User: My target is the C-terminal domain-containing protein of a branched-chain amino acid ATP-binding cassette transporter from Pseudomonadota, possibly just one domain.

Target sequence: MSRPSVVLLDEPSMGLSPLLVDQVFEAITTLRTKGLTVLLVEQNAGLALSIADDACVMETGRIVLSGTGNELQTDPRVRALYLGYT

Starting minibinder, 87 residues: PSRIRVAIVGEDDPDVRRAILVLAAEGMEDAARRGESFDEYLRRVARMSDEEIEALLERLRRRYPEMFRRHGELFRGMYEFVRRRLR

What does the site look like?

Reply: The binder's strand lies between two target strands, pairing with Val38 to Glu42 on one side and Asp54 to Met58 on the other. Binder helices cover the neighbouring hydrophobic and acidic side chains. Every structure here is computed, and every effect comes from comparing predicted interfaces rather than from measurement.

User: Would V6L be preferred over the starting design?

Reply: No, the start is predicted to bind better and remains the incumbent, the best design so far. Val6, on the binder's strand, pairs with the backbone of target Val38 and Leu40 and rests against Leu39. Leucine yields no reliable pose, perhaps because it lacks valine's compact, strand-favoring shape.

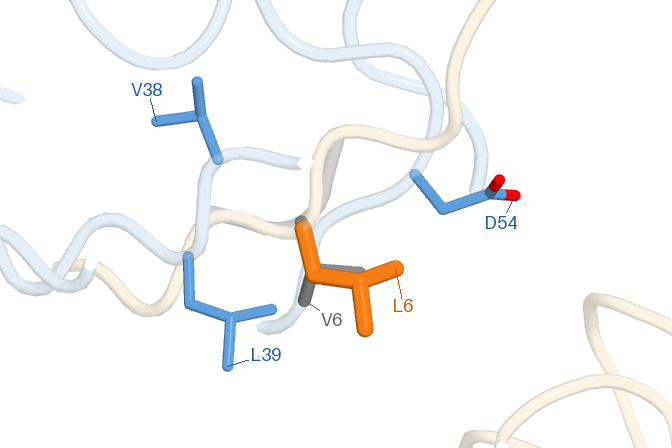
V6L beside target Val38, Leu39 and Asp54, with the old side chain gray, the new one orange and target residues blue. The close-ups each come from a single predicted structure, whose polar contacts are dashed; some don't hold up in repeat predictions, and the text doesn't count them.

User: Where does I4L stand against the incumbent?

Reply: Level in predicted binding, so it is not kept. This binder loop residue retains its backbone hydrogen bond to target Val38 and adds contact with Thr37, to no evident benefit.

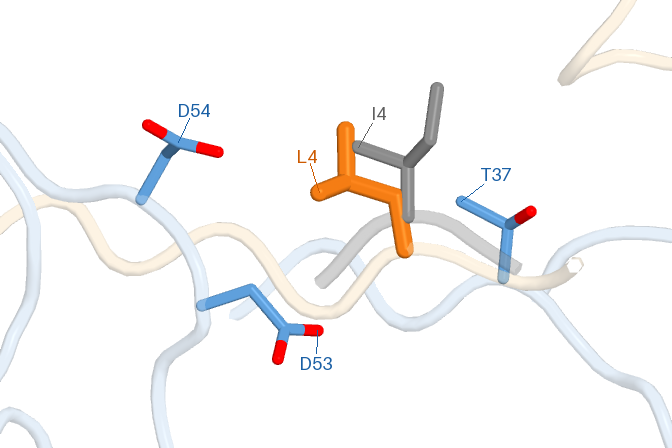
I4L near target Thr37, Asp53 and Asp54.

User: I'm thinking about V6N. Worth it?

Reply: Probably not; binding is predicted to fall. Valine's strand pairing and contact with target Leu39 give way to an uncertain placement. Since polar asparagine and hydrophobic leucine both lose, shape may matter as well as greasiness.

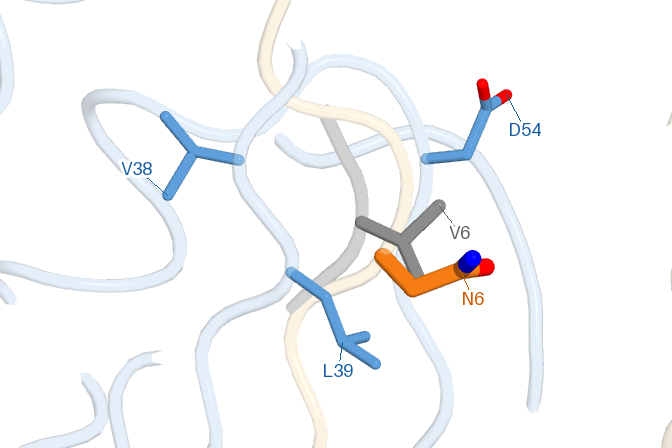
V6N with target Val38, Leu39 and Asp54.

User: Would L21P engage the target better?

Reply: No, neither version is predicted to bind better, and leucine stays. Both residues touch target Leu8 from the binder's first helix. Proline usually strains helices, though no net cost shows here.

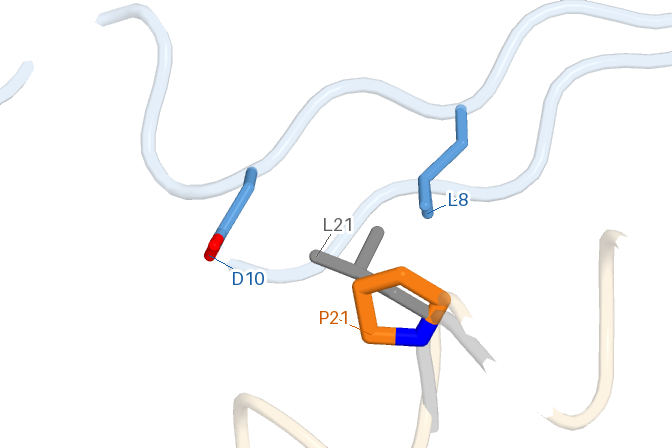
L21P beside target Leu8 and Asp10.

User: How does F38L compare?

Reply: It is predicted to fall behind. Phe38, in the binder's second helix, covers target Val6 and Leu39. Leucine gives no dependable pose, possibly because it is too small for that hydrophobic patch.

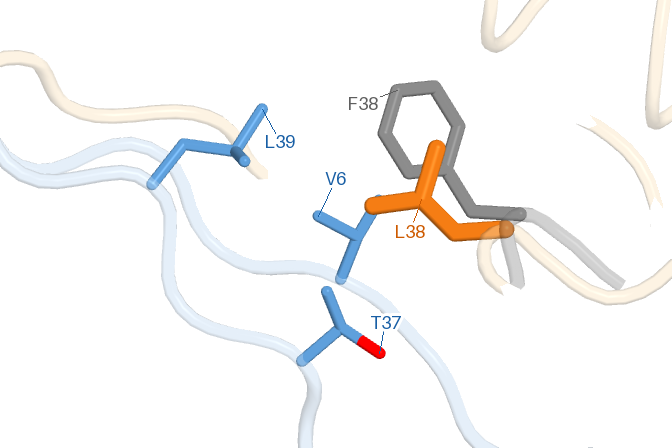
F38L laid onto the earlier design's pose, near target Val6, Thr37 and Leu39.

User: Is R85K worth making?

Reply: Probably not, as weaker binding is expected. Arg85, in the binder's fourth helix, forms a salt bridge with target Asp54 and touches Gly67. Lysine keeps the charge, yet the binder's placement becomes uncertain, suggesting that arginine's reach or broad tip matters.

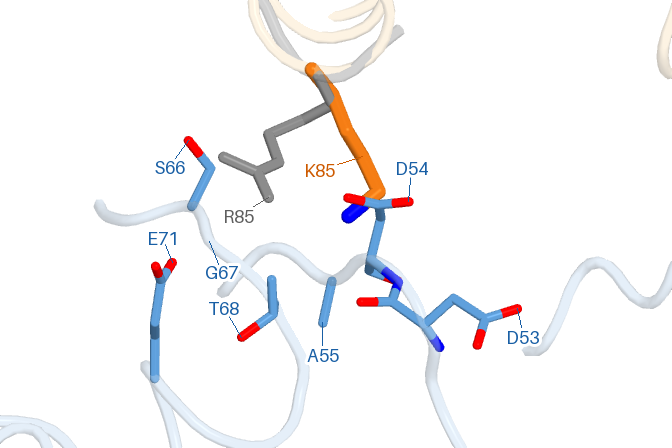
R85K laid onto the earlier design's pose, among target residues including Asp54, Ser66 and Gly67.

User: Would L86M be preferred?

Reply: No, the prediction is roughly a tie, so the incumbent stays. Leu86, in the binder's tail, only grazes target Asp54, and methionine finds no consistent partner.

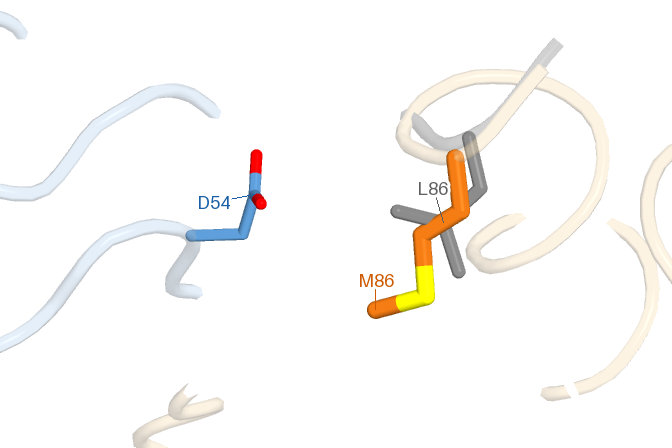
L86M near target Asp54.

User: Where does E11T land?

Reply: Behind the incumbent in predicted binding. Glu11, in the loop after the binder's strand, makes backbone hydrogen bonds with target Gln43 and Met58, while its side chain bonds to the backbone of Thr60 and Gly61. Threonine gives no trustworthy pose and may be too short to reach that turn.

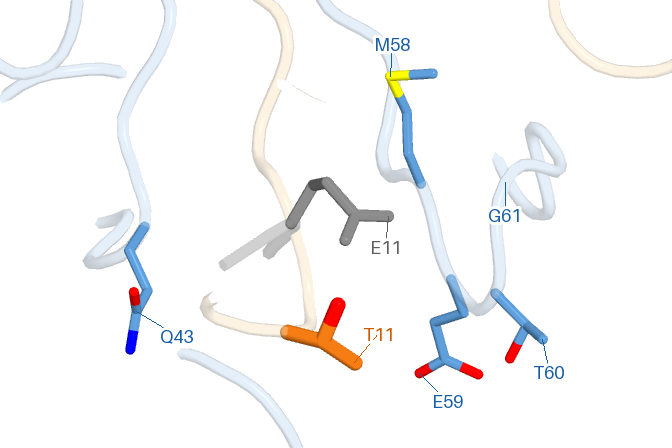
E11T with target Gln43, Met58, Thr60 and Gly61.

User: Is L21R worth a round?

Reply: Probably, yes. A large gain in binding is predicted, and this becomes the incumbent. Arginine keeps leucine's contact with target Leu8 and adds a salt bridge to Asp10. Its hydrocarbon stem and charged tip seem well matched to a hydrophobic spot beside an acid. Elsewhere, binder Val9 gains contact with target Leu49, and binder Phe38 with target Ser5 and Thr37.

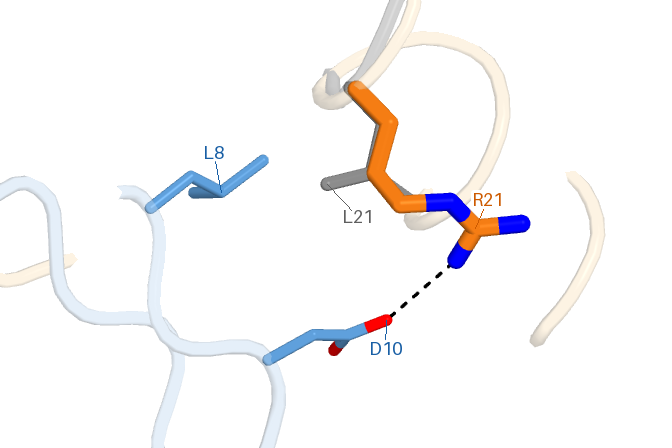
L21R beside target Leu8 and Asp10.

User: With binder Arg21 in place, would I4L be preferred?

Reply: No, the incumbent is predicted to bind better. Binder Ile4 now only brushes target Thr37, Val38 and Asp53, whereas leucine makes a backbone hydrogen bond to Val38, so the contacts don't explain the loss. A change that is neutral in one background can cost in another.

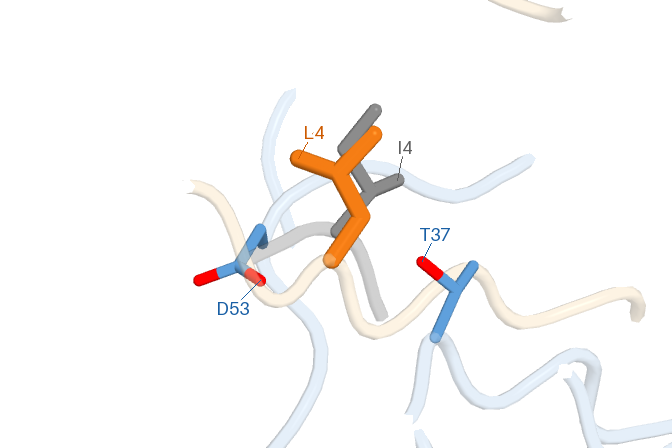
I4L near target Thr37 and Asp53.

User: Where does F81W stand?

Reply: Behind, by prediction. Phe81, in the binder's fourth helix, lies against target Asp54, Ala55, Cys56, Ile63 and Ser66. Tryptophan keeps these and adds a hydrogen bond to Ser66. The contacts offer no explanation, though the larger ring may fit less comfortably.

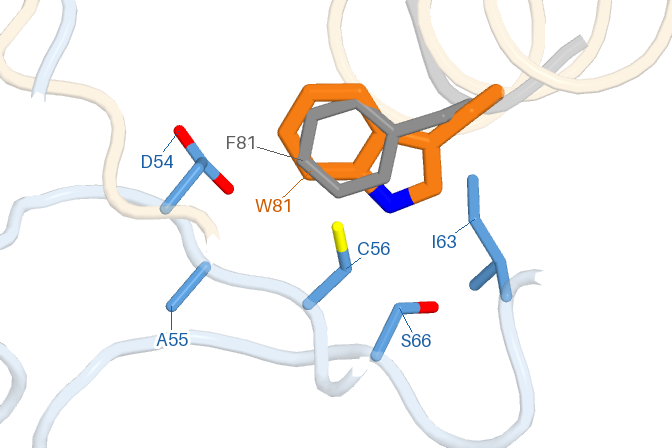
F81W among target Asp54, Ala55, Cys56, Ile63 and Ser66.

User: What about V9F? Worth it?

Reply: Probably not; predicted binding drops sharply. Val9, on the binder's strand, nestles against target Ala45, Leu49 and Val57. Phenylalanine also presses on Cys56 and Tyr82, but binder Arg5 loses its salt bridge to target Asp53, and contacts with target Thr60 and Gly61 thin out. The bulk may be shifting the wider interface.

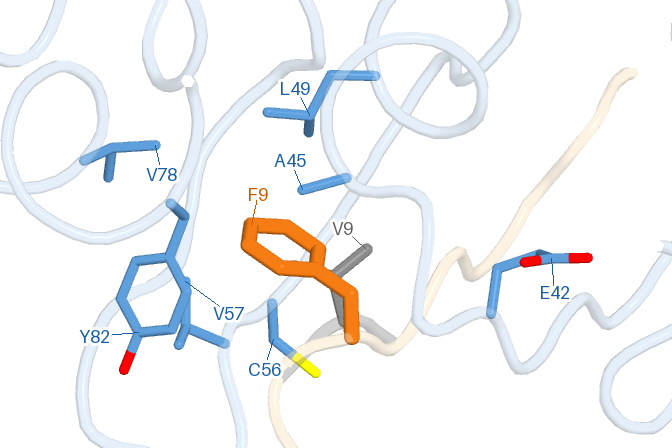
V9F among target residues including Ala45, Leu49, Val57 and Tyr82.

User: Would F38Y beat the incumbent?

Reply: No, they are expected to bind about equally, and phenylalanine stays. Tyrosine preserves the contacts with target Ser5, Val6, Thr37 and Leu39. Given leucine's loss, the aromatic ring appears to be what counts.

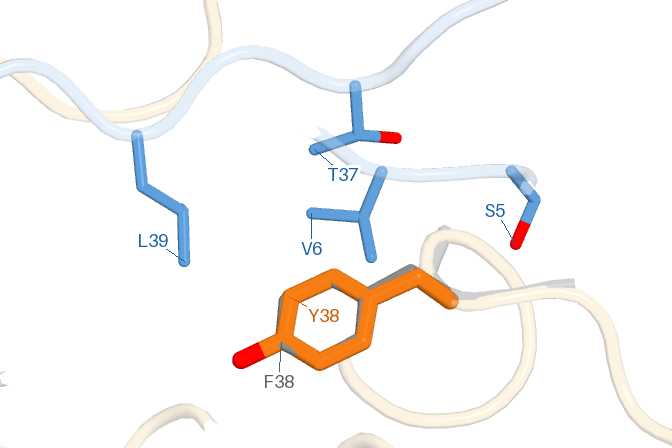
F38Y with target Ser5, Val6, Thr37 and Leu39.

User: How does L74F rank?

Reply: It trails in predicted binding. Leu74, in the binder's fourth helix, touches target Met58 and Gly61, while phenylalanine keeps only Met58. Binder Ile8 and Arg17 also lose contact with target Val41, so the ring may disturb nearby packing.

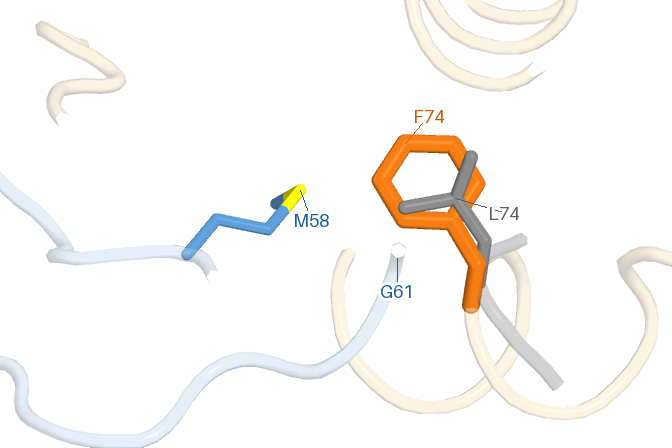
L74F beside target Met58 and Gly61.

User: Is R21Y worthwhile?

Reply: Probably not; a steep fall in binding is predicted. Tyrosine still touches target Leu8 and hydrogen bonds to Asp10, but the salt bridge is gone. That points to charge as arginine's advantage.

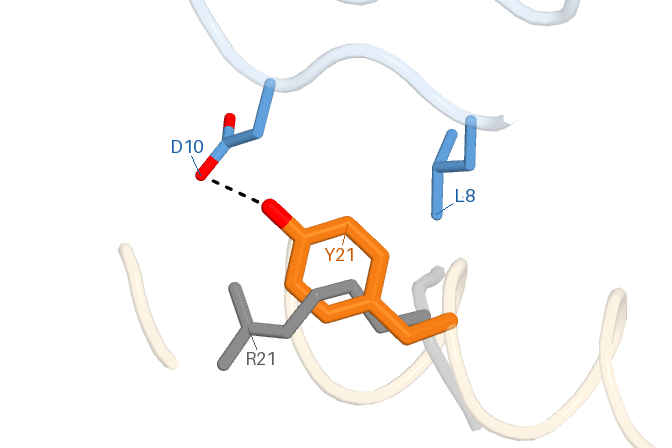
R21Y beside target Leu8 and Asp10.

User: Would F81L be preferred?

Reply: No, the incumbent is predicted to bind far better. Leucine retains target Cys56 and Ile63 but loses Asp54, Ala55 and Ser66, and binder Arg5 and Val6 lose some backbone pairing. With tryptophan also behind, phenylalanine seems the closest fit.

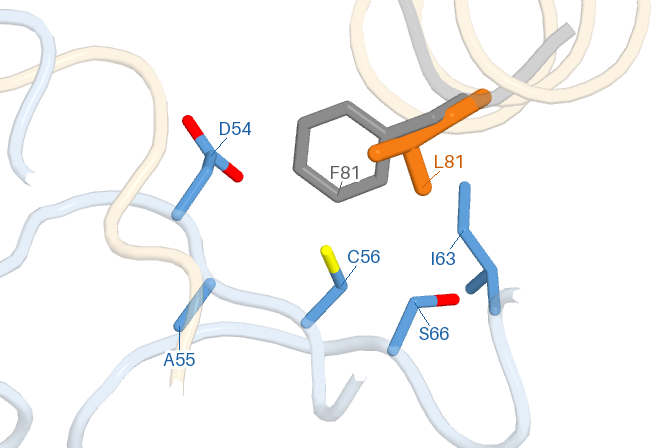
F81L among target Asp54, Ala55, Cys56, Ile63 and Ser66.

User: Where does D12R stand?

Reply: Ahead in predicted binding, so it is carried forward. In the binder's loop, Asp12 only skims target Glu11 and Gln43, and arginine only skims Gln43, so direct contacts don't explain the gain. Reversing the charge may ease repulsion from this acidic region. New backbone hydrogen bonds also link binder Gly10 to target Glu42 and binder Arg3 to target Arg32.

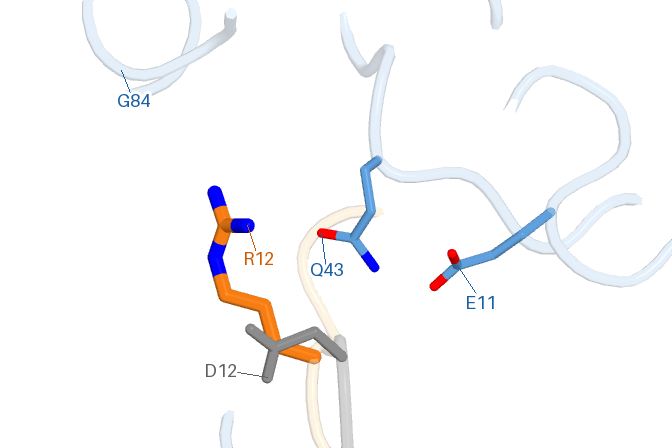
D12R near target Glu11, Gln43 and Gly84.

User: I'm considering D39F. Worth it?

Reply: Probably not; much weaker binding is expected. Asp39, in the binder's second helix, hydrogen bonds to target Thr37. Phenylalanine cannot make that bond and hardly meets Thr37. Binder Arg3 also loses its hold on target Ser50, Ile51 and Ala52, which may add to the cost.

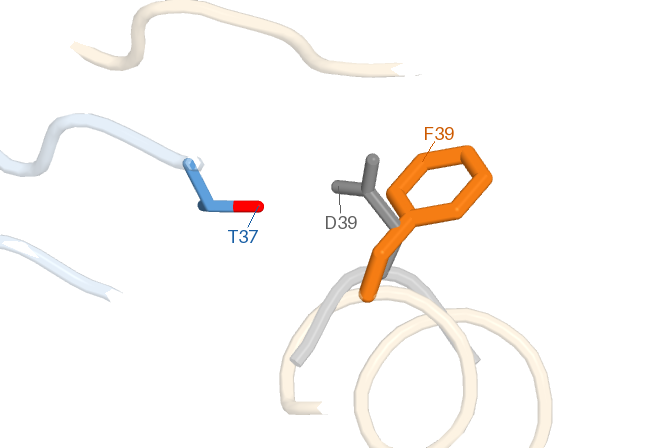
D39F beside target Thr37.

User: Which design comes out best?

Reply: The one carrying L21R and D12R, which has a confidently modelled interface and is predicted to bind far better than the start.

Final sequence: PSRIRVAIVGERDPDVRRAIRVLAAEGMEDAARRGESFDEYLRRVARMSDEEIEALLERLRRRYPEMFRRHGELFRGMYEFVRRRLR

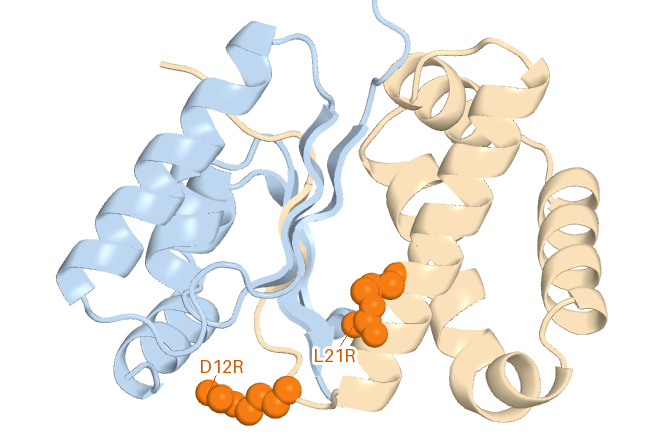
The final complex, with the target pale blue, the binder pale orange and the L21R and D12R side chains as orange spheres.

User: So what does this target want from a binder?

Reply: The predictions favor a binder strand paired along both edges, with compact valines at positions 6 and 9. Around it they favor closely sized hydrophobic groups: phenylalanine or tyrosine at 38 over target Val6 and Leu39, leucine at 74 against target Met58, and phenylalanine at 81 over target Cys56 and Ile63.

They also favor arginine near the target's acids, above all at binder position 21 facing Asp10, but also at 85 facing Asp54 and at 12. Binder Glu11 and Asp39 are worth keeping, apparently for their hydrogen bonds.

They argue against extra bulk at binder positions 9, 74 or 81, leucine in place of the rings at 38 or 81, and lysine at 85. Added contacts alone do not ensure better predicted binding.